Notebook on a nanobody at a nuclease surface

The target was a nuclease, an enzyme that cuts nucleic acids; the chain used may be only one domain of it. The site posed a mixed chemical problem. Its middle was largely nonpolar: Pro97, Phe98 and Pro99 in a loop, with Val93 and Ile90 on a neighboring helix, Val100 and Ile101 on a strand, and Leu55 and Met56 in another loop. Around these sat charged residues, with Lys94, Lys95 and Lys161 positive and Glu57 and Glu102 negative. There were also exposed backbone groups that could take part in hydrogen bonds. A binder had to cover the greasy part, satisfy the polar groups, and avoid burying a charge without a partner.

Target sequence: MVKVAGIDLAGKEKNPTGICILGDKIELFTLYKNDDIIECISDASPQLVAIDAPLMEGEIRVRDVDMELKKYGAMPPTMKSMRELCLRGIDIVKKIPFPVIEVFPTASAKIMGFYEKDYKKMANLLGIKPKNEHEMDAYIAALTGRLYLKGKAIEIGKKEKVVIPLKSARIY

The binder was a nanobody, a single antibody domain that contacts its target mostly through three loops, CDR1, CDR2 and CDR3. Residues in both chains were counted straight along the sequence, not by an antibody numbering scheme.

Starting binder sequence: EVQLVESGGGLVQAGGSLRLSCAASGSISNINAMGWYRQAPGKQRVVVASIISDGITIYSNSVKGRFTISRDNAKNTVYLQMNSLKPEDTAVYYCWLWKFPSDNYWGQGTQVTVSS

Predicted complex (target, then binder):
């Protein structure tokens, strides 16, 4: 079974980050420190890491791909929050020695047809038991990565790319 | 766009050595990581070794101490020196490259076969 990791990254270490290791079984974690997140991913040795954090080179800005994703949900509530998340994301992924893609779990859930505002409804529908919404979003990130490896997701954007499922991956 | 050219696979007896090479060309700025994955018959593709842009290396436990990854930045080439080869190292070996932020490239793979 192909192993994929999903990360729902918080902007600060004091806030919970969701991790999903998706392989023959589904493993969900809530972690805080960068070193713990990196160790968790490294120990799993996934074929692909799917992260929910904006990745860009150069100046932190609203990207062309962010405008394409606007129709699927909220961006970070402030530019300061976006900057914090982006800088943390860059620091983490540059220490990850596996292939990395950026994903947007809200868009993925909407495209696949199971999005609910209450994560517990999504969890029941998908047959999983996340401890919180961050683990739920990490699972959706990992699902998007799995679809990408199967040719059932596409990259959108030009300079910076985000992976979203194809409509053919709709399950509801 | 990045092109990856792999070489160095083949048939070798257990205890022997091989050196794999993978040269990257094209739009090669911002390469964050390069490395090697392998897929044995009937098994998943798994990491063998990776090297991050700052020079830090990662090895799977099954190859640590036997394999060495290295990178020639001037040639944009990554190498895998495989020593003390075992039959369980038999696999297709894939070169991989990650160009930050969004672009991942894979080679076509090179067969390594280790006979007992």
């Amino acid at each position: 079974m192909v192993k994929v990791a999903g990360i729902d990254l918080a902007g600060k270490e004091k806030n919970p980050t969701g991790i999903c290791i998706l392989g023959d079984k589904i493993e969900l974690f809530t972690l805080y420190k960068n070193d713990d997140i990196i160790e968790c991913i490294s120990d799993a040795s996934p074929q692909l890491v799917a992260i929910d954090a904006p990745l860009m080179e150069g100046e932190i800005r609203v990207r062309d791909v962010d405008m394409e994703l606007k129709k699927y949900g909220a961006m970070p509530p402030t530019m300061k929050s976006m900057r914090e998340l982006c800088l943390r994301g860059i620091d983490i992924v540059k220490k990850i020695p596996f292939p990395v893609i950026e994903v947007f779990p809200t868009a993925s859930a909407k495209i696949m047809g199971f999005y609910e505002k209450d994560y517990k409804k999504m969890a029941n529908l998908l047959g999983i038991k996340p401890k919180n919404e961050h683990e739920m979003d990490a699972y959706i990130a990992a699902l998007t990565g799995r679809l990408y490896l199967k040719g059932k997701a596409i990259e959108i954007g030009k300079k910076e790319k985000v992976v979203i499922p194809l409509k053919s991956a709709r399950i509801y | 766009e990045v092109q990856l050219v792999e070489s160095g696979g083949g048939l070798v007896q257990a205890g022997g050595s091989l050196r794999l090479s993978c040269a990257a060309s094209g739009s090669i700025s911002n390469i964050n990581a390069m490395g090697w994955y392998r897929q044995a018959p009937g098994k998943q593709r798994v990491v063998v070794a990776s090297i991050i842009s700052d020079g830090i290396t990662i090895y799977s436990n099954s190859v640590k101490g036997r394999f060495t990854i290295s990178r020639d930045n001037a040639k944009n080439t990554v190498y895998l020196q495989m020593n003390s080869l075992k039959p369980e190292d038999t696999a297709v070996y894939y070169c991989w490259l990650w160009k930050f932020p969004s672009d991942n490239y894979w080679g076509q793979g090179t067969q390594v076969t280790v006979s007992s």

Every structure and every binding effect in these notes was computed, and none was measured at the bench.

In the starting model, Trp96, Trp98, Phe100 and Pro101 of CDR3 covered most of the nonpolar surface. Ser50, Ile52 and Ile58 of CDR2 lay against the Pro97 loop, and Asn30 and Asn32 of CDR1 reached Glu57 and Lys94. Framework residues Tyr37 and Trp106 touched Pro99. This was the first working design, and each mutant was compared with whichever working design stood at the time.

The first mutant carried Asn104→Asp, near the end of CDR3. The asparagine side chain hydrogen-bonded to the backbone of target Val100. What Asn104→Asp did to predicted binding was weaken it, by a large margin, so the working design was kept. The model could no longer place the binder reliably, leaving no new contacts to read. The two side chains are nearly the same size, so the likely trouble was the negative charge put in place of a neutral amide.

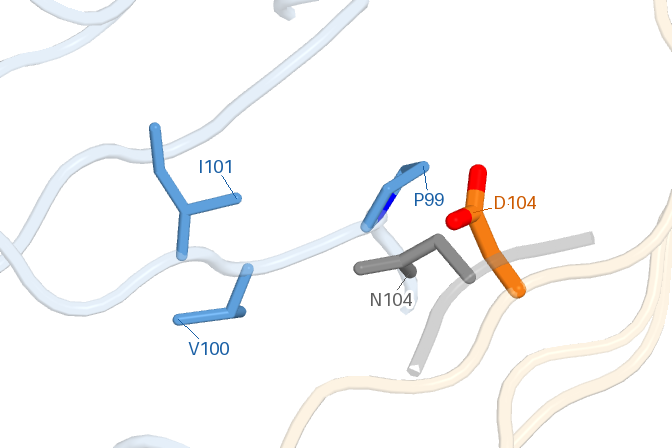
Asn104→Asp in close-up near target Pro99, Val100 and Ile101, with the old side chain gray, the new one orange and the target blue. Throughout, dashed lines are the polar contacts of just the one model drawn; the text follows the consensus of the predictions, so the two can differ.

The next mutant carried Ser102→Leu, also in CDR3. The serine lay against target Lys161, and its side chain hydrogen-bonded to that residue's backbone. Ser102→Leu rendered the binder much less potent at binding the target, in the model's estimate, and the working design did not change. Again no dependable placement came out. Leucine is much bulkier than serine and cannot form a side-chain hydrogen bond; its bulk was probably at least part of the problem.

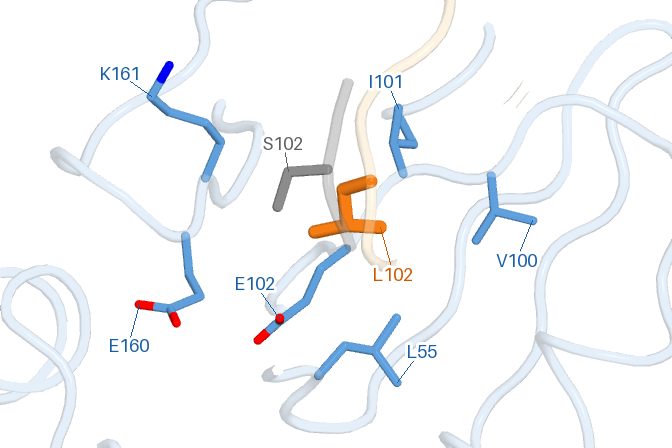
Ser102→Leu in close-up, with target Leu55, Val100, Ile101, Glu102, Glu160 and Lys161.

Asp103→Asn came next. The aspartate, beside Ser102 in CDR3, formed a salt bridge with target Lys161. Tried Asp103→Asn; binding to the target held about steady, per model, and the substitution was not carried forward. Asn103 had no lasting contact with the target, and the binder's Phe100 lost its touch on Leu55. Since removing the charge cost so little, the salt bridge probably added little to the predicted affinity.

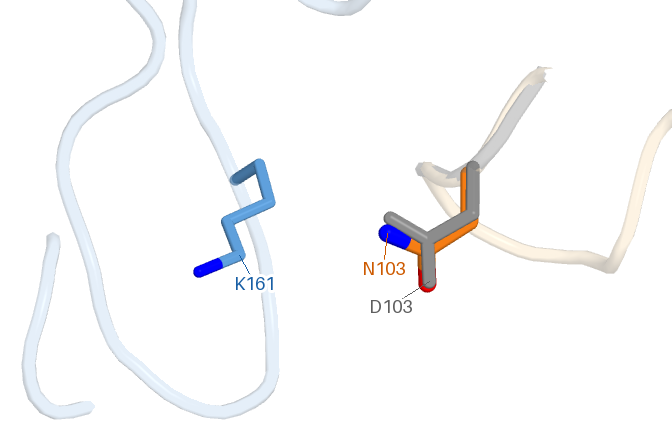
Asp103→Asn in close-up beside target Lys161.

Phe100→Met then tested the CDR3 residue with the widest reach. Phe100 lay among target Leu55, Met56, Glu57, Ile90, Val93 and Lys94. Introducing Phe100→Met into the binder sharply decreased its predicted affinity for the target, and phenylalanine was retained. Met100 touched only Ile90 and Val93, while binder residues Ser102 and Asp103 both lost their contacts with Lys161. Methionine is nonpolar too, but it lacks the broad aromatic face that probably let phenylalanine cover this patch.

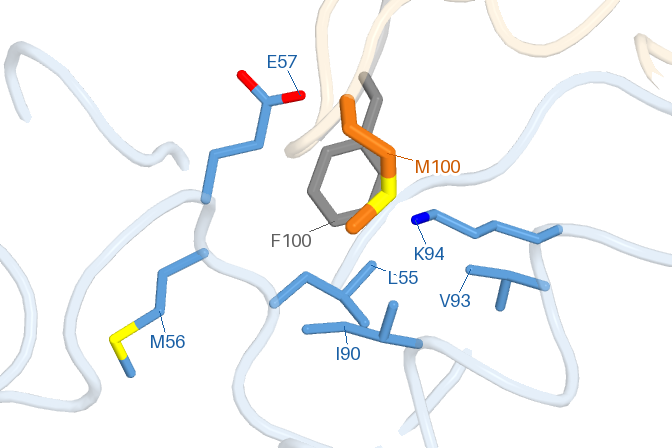
Phe100→Met in close-up, with target Leu55, Met56, Glu57, Ile90, Val93 and Lys94.

The following mutant combined Asn32→Arg, Ile52→Thr, Ser102→Ile and Asn104→Gln. In the working design Asn32 touched target Lys94, Ile52 lay on Lys95 and Pro97, Ser102 held Lys161, and Asn104 bonded to the backbone of Val100. The set was worth a look because it greatly impaired predicted binding to the target; none of it was kept. No trustworthy arrangement of the two chains emerged. Arginine near Lys94 would put like charges close together, but with four changes made at once the blame could not be assigned.

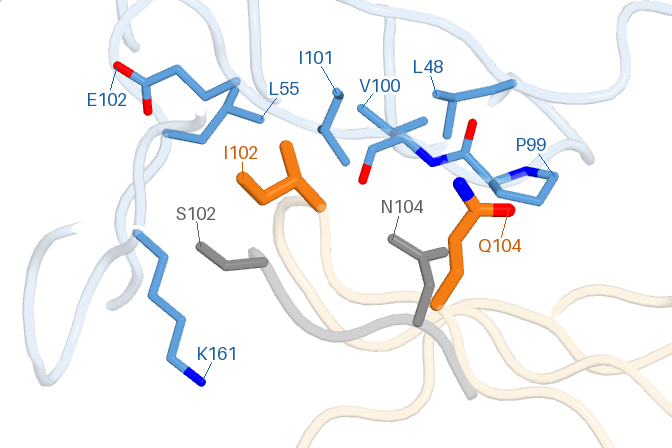
Ser102→Ile and Asn104→Gln, laid onto the earlier design's pose near target Leu48, Leu55, Pro99, Val100, Ile101, Glu102 and Lys161.

Ser102→Asn returned to the serine at Lys161, this time with a polar replacement. What Ser102→Asn did to predicted binding was weaken it, plainly though not drastically, and serine stayed. The asparagine still touched Lys161 and still hydrogen-bonded to its backbone, so the contacts did not explain the loss. Asparagine is larger than serine, and a tight fit here is one possible reason.

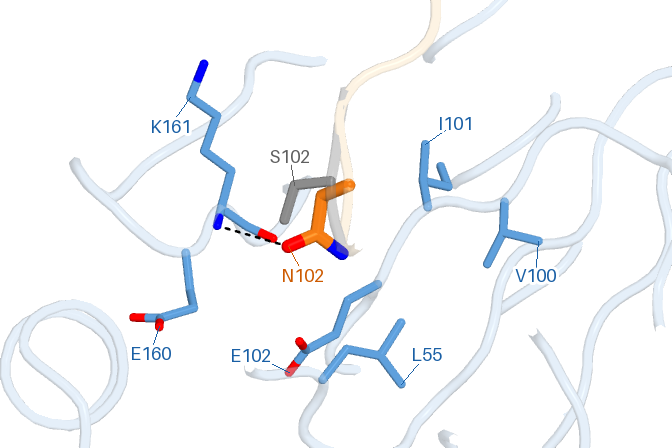
Ser102→Asn in close-up, with target Leu55, Val100, Ile101, Glu102, Glu160 and Lys161.

Ile52→Trp was made in CDR2, where the isoleucine rested on target Lys95 and Pro97. Ile52→Trp rendered the binder far less potent at binding the target, by prediction, and the working design was left alone. The model gave no settled position for the mutant. Tryptophan is nonpolar for the most part, as isoleucine is, but much larger, so there was probably too little room for it.

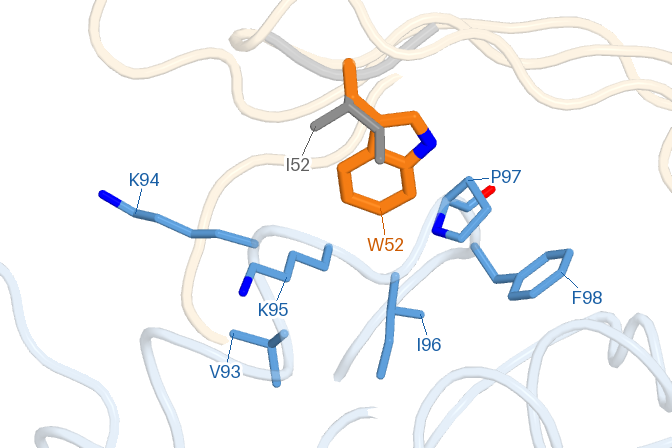
Ile52→Trp, laid onto the earlier design's pose near target Val93, Lys94, Lys95, Ile96, Pro97 and Phe98.

Asn30→Pro moved to CDR1, where the asparagine hydrogen-bonded to target Glu57. Tried Asn30→Pro; binding to the target held roughly steady, per model, and Asn30 was retained. The proline made no lasting contact. Elsewhere binder Ile31 came onto Lys94 and Trp98 bonded to the backbone of Val100, while Asn32 and Phe100 let go of Lys94 and Pro101 let go of Met56. The hydrogen bond to Glu57 seemed dispensable, perhaps because these small gains and losses offset one another.

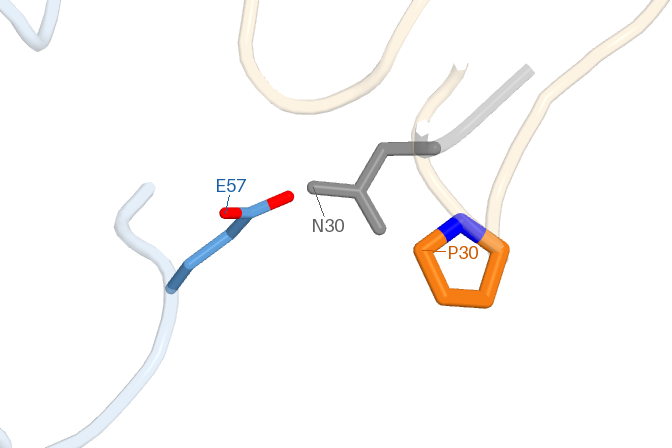
Asn30→Pro in close-up beside target Glu57.

Another combined mutant held Asn30→Gly, Ser50→Asp, Ile52→Leu and Phe100→Met. The old residues had covered Glu57 (Asn30), Pro97 including a hydrogen bond to its backbone (Ser50), Lys95 and Pro97 (Ile52), and the wide nonpolar patch (Phe100). Introducing the four together greatly decreased the binder's predicted affinity for the target, and the working design stood. No reliable placement was found. Phe100→Met had already been costly by itself and may have been enough to sink this set, but the shares of the other three stayed unknown.

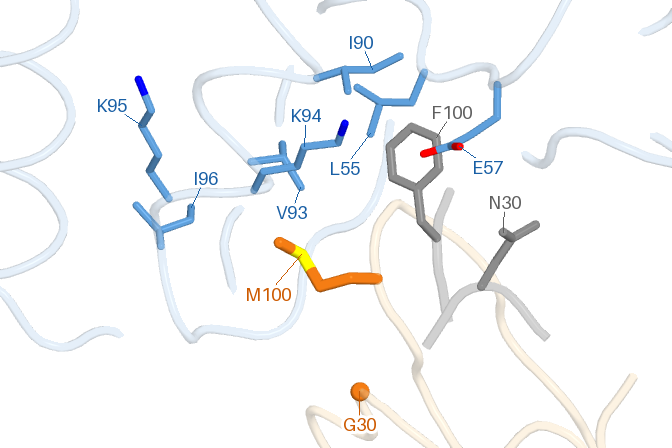
Asn30→Gly and Phe100→Met in close-up, with target Leu55, Glu57, Ile90, Val93, Lys94, Lys95 and Ile96.

Ser50→Met tested CDR2 alone. Ser50 touched target Pro97, and its side chain hydrogen-bonded to the backbone there. The substitution was worth a look because it impaired predicted binding to the target, by a plain margin, and it was dropped. The whole binder shifted, and Met50 lay on Pro99 instead. Binder Gln44, Val46 and Trp98 found new contacts, but Asn32, Tyr37 and Ile52 each lost one. Methionine is larger and cannot replace serine's hydrogen bond, which probably accounts for the loss.

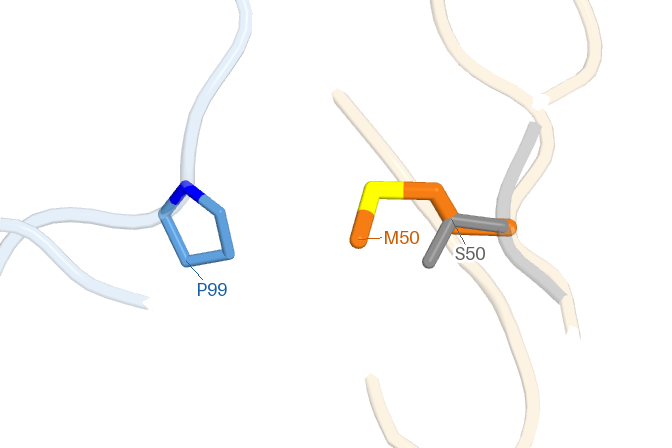
Ser50→Met beside target Pro99, with the old binder laid onto the new pose.

The next mutant carried Asn32→Asp, Ile52→Gln, Pro101→Ile and Ser102→His. The residues replaced had touched Lys94 (Asn32), Lys95 and Pro97 (Ile52), Leu55 and Met56 (Pro101), and Lys161 (Ser102). What the four did together to predicted binding was weaken it severely, so the working design was unchanged. The model could not settle on a placement. Glutamine would put a polar group where isoleucine had met Pro97, but no single substitution could be held responsible.

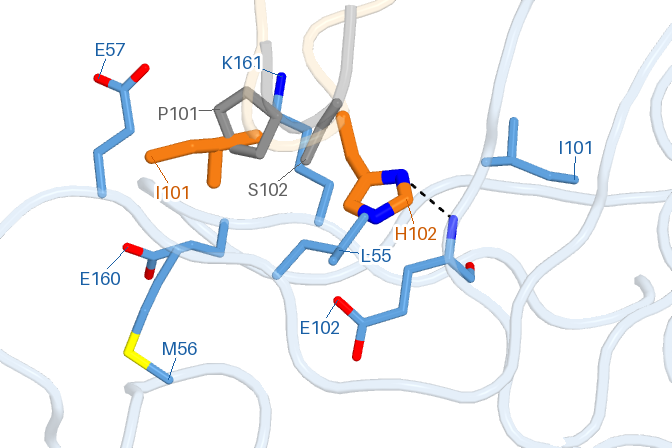
Pro101→Ile and Ser102→His in close-up, with target Leu55, Met56, Glu57, Ile101, Glu102, Glu160 and Lys161.

Asn30→Tyr came back to the CDR1 residue bonded to Glu57. Asn30→Tyr rendered the binder neither clearly more nor clearly less potent at binding the target, as computed, and asparagine was kept. The tyrosine lay against Glu57 without the former hydrogen bond. Together with the proline result, this suggests an exposed spot where one polar contact counts for little.

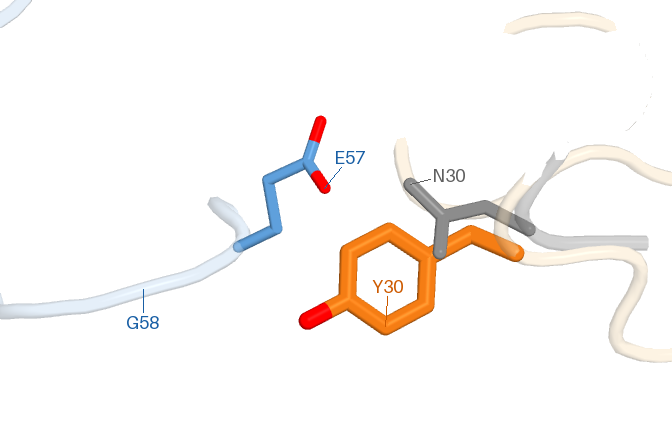
Asn30→Tyr in close-up, with target Glu57 and Gly58.

Asp103→Phe revisited the CDR3 aspartate and its salt bridge with Lys161. Tried Asp103→Phe; binding to the target rose by a plain margin, per model, and Phe103 entered the working design. The new ring lay against Lys161, although Phe100 again lost Leu55. A large aromatic surface on the long lysine side chain probably more than repaid the lost salt bridge.

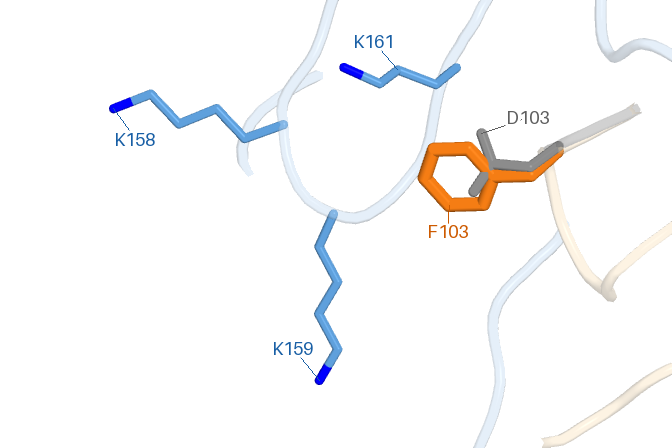
Asp103→Phe in close-up, with target Lys158, Lys159 and Lys161.

With Phe103 in place, a mutant was made with Asn30→Lys, Asn32→Glu, Pro101→Val and Ser102→Asp. Asn30 had bonded to Glu57, Asn32 had touched Lys94, and Pro101 had lain on Leu55 and Met56. Ser102 now touched Glu160 as well as Lys161, keeping its bond to the lysine's backbone. Introducing the four into the binder greatly decreased its predicted affinity for the target, and the working design kept only Phe103. No firm placement resulted. Aspartate near Glu160 would bring like charges together, yet the separate effects could not be untangled.

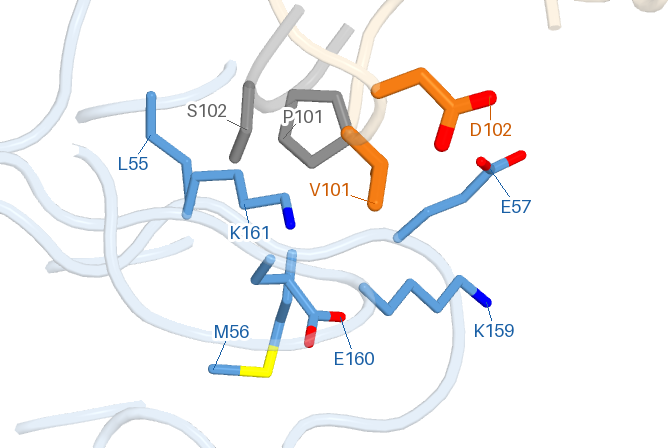
Pro101→Val and Ser102→Asp in close-up, with target Leu55, Met56, Glu57, Lys159, Glu160 and Lys161.

Ile58→Phe was made at the edge of CDR2, where the isoleucine touched target Pro97 and Phe98. The substitution was worth a look because it improved predicted binding to the target, by a plain margin, and Phe58 joined Phe103 in the working design. Phe58 kept both contacts and added Ser42. The larger aromatic side chain probably covered more of this nonpolar edge.

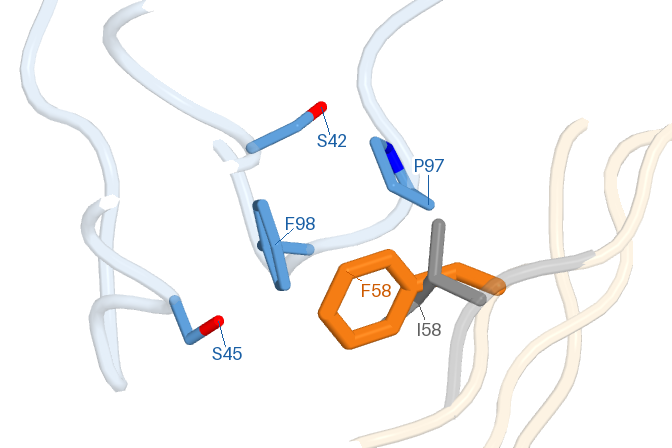
Ile58→Phe in close-up, with target Ser42, Ser45, Pro97 and Phe98.

Ser102→Glu again replaced the serine that touched Glu160 and Lys161 and bonded to the latter's backbone. What Ser102→Glu did to predicted binding was weaken it greatly, and serine remained. Glu102 of the binder held no lasting contact with the target, even with Lys161 nearby, and Phe58 lost Ser42. The longer, negative side chain probably suited neither the limited space nor the neighboring Glu160.

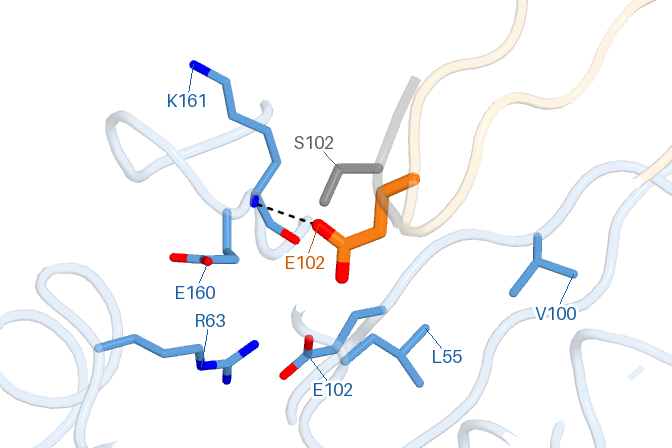
Ser102→Glu in close-up, with target Leu55, Arg63, Val100, Glu102, Glu160 and Lys161.

The following mutant combined Ile52→Leu, Trp98→Arg, Ser102→Thr and Phe103→Gly. Ile52 rested on Lys95 and Pro97, Trp98 on Val93 and Val100, Ser102 on Glu160 and Lys161, and Phe103 on Lys161. The set rendered the binder more potent at binding the target, by a plain predicted margin, and all four substitutions were carried forward. Leu52 kept the old contacts. Arg98 hydrogen-bonded through its side chain to the backbones of Val93, Ile96 and Phe98 and still touched Val100. Thr102 turned to Val100 and Ile101, while Gly103 touched nothing lastingly. Asn32 lost Lys94, and both Phe100 and Pro101 lost Met56. Arginine's new hydrogen bonds may have outweighed these losses, but the set was never split, so no one change earned the credit.

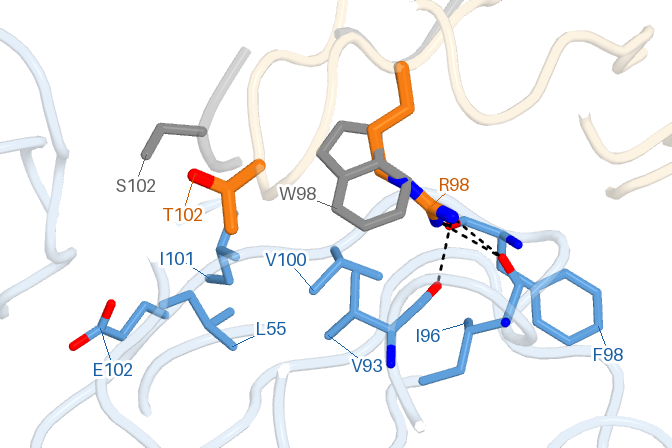
Trp98→Arg and Ser102→Thr in close-up, with target Leu55, Val93, Ile96, Phe98, Val100, Ile101 and Glu102.

Pro101→Asn was then tried on this new background, where the proline touched target Leu55. Tried Pro101→Asn; binding to the target dropped by a plain margin, per model, and proline was kept. Asn101 still touched Leu55 and added Val93, while Phe100 lost Lys94. A polar amide against two nonpolar residues was probably a poor exchange for proline.

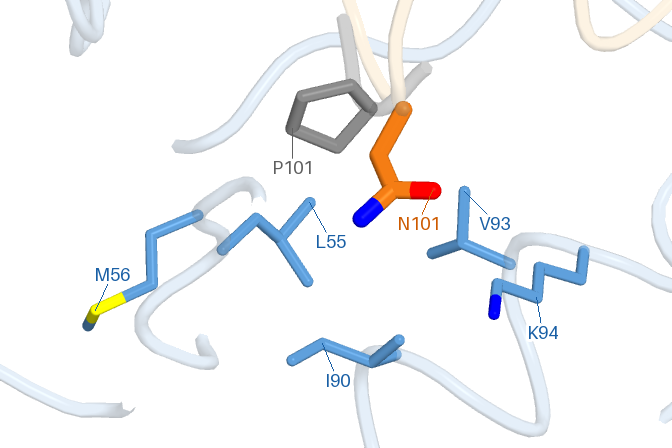
Pro101→Asn in close-up, with target Leu55, Met56, Ile90, Val93 and Lys94.

The best design overall was therefore the one carrying Ile52→Leu, Ile58→Phe, Trp98→Arg, Ser102→Thr and Asp103→Gly relative to the start. Its predicted binding was far better than the starting binder's, and the model placed it with confidence.

Final binder sequence: EVQLVESGGGLVQAGGSLRLSCAASGSISNINAMGWYRQAPGKQRVVVASILSDGITFYSNSVKGRFTISRDNAKNTVYLQMNSLKPEDTAVYYCWLRKFPTGNYWGQGTQVTVSS

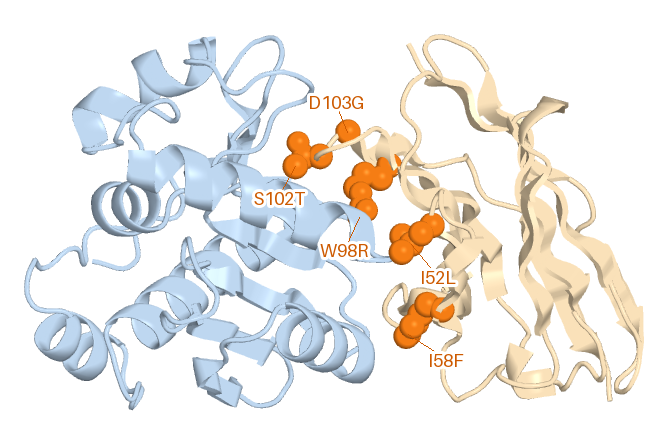
The whole final complex, with the target pale blue, the binder pale orange and the side chains that differ from the start shown as orange spheres.

Taken together, the predictions favor a binder that covers the nonpolar middle of this target and hydrogen-bonds to its exposed backbone. At position 100 they favor phenylalanine over methionine, set against Ile90, Val93 and Lys94. At 58 they favor phenylalanine over isoleucine, against Pro97, Phe98 and Ser42. Position 52 suits a mid-sized nonpolar side chain: isoleucine and leucine both appeared in good designs, while tryptophan was strongly disfavored. Proline at 101 was favored over asparagine; isoleucine and valine were tried there only within failed groups.

Two polar positions looked demanding. Asn104, bonded to the backbone of Val100, did not tolerate aspartate. Ser50, bonded to the backbone of Pro97, was better than methionine. Position 102 favored a small side chain: serine served well, and threonine did so within a successful group, whereas asparagine, leucine and glutamate all cost predicted binding. Arginine at 98 looks promising for reaching several backbone groups at once, but its own effect remains unproven.

Other positions were more forgiving. At 30, proline and tyrosine did about as well as asparagine. At 103 the salt bridge to Lys161 was not needed: asparagine matched aspartate, phenylalanine beat it, and glycine was accepted in company with other changes. Trp96, Trp106 and Tyr37 touched the proline-rich loop throughout the final model but were never varied, so their importance is only suggested by their contacts. What the predictions advise against is a negative charge at 104 or 102, bulk at 52 or 102, and giving up the aromatic ring at 100.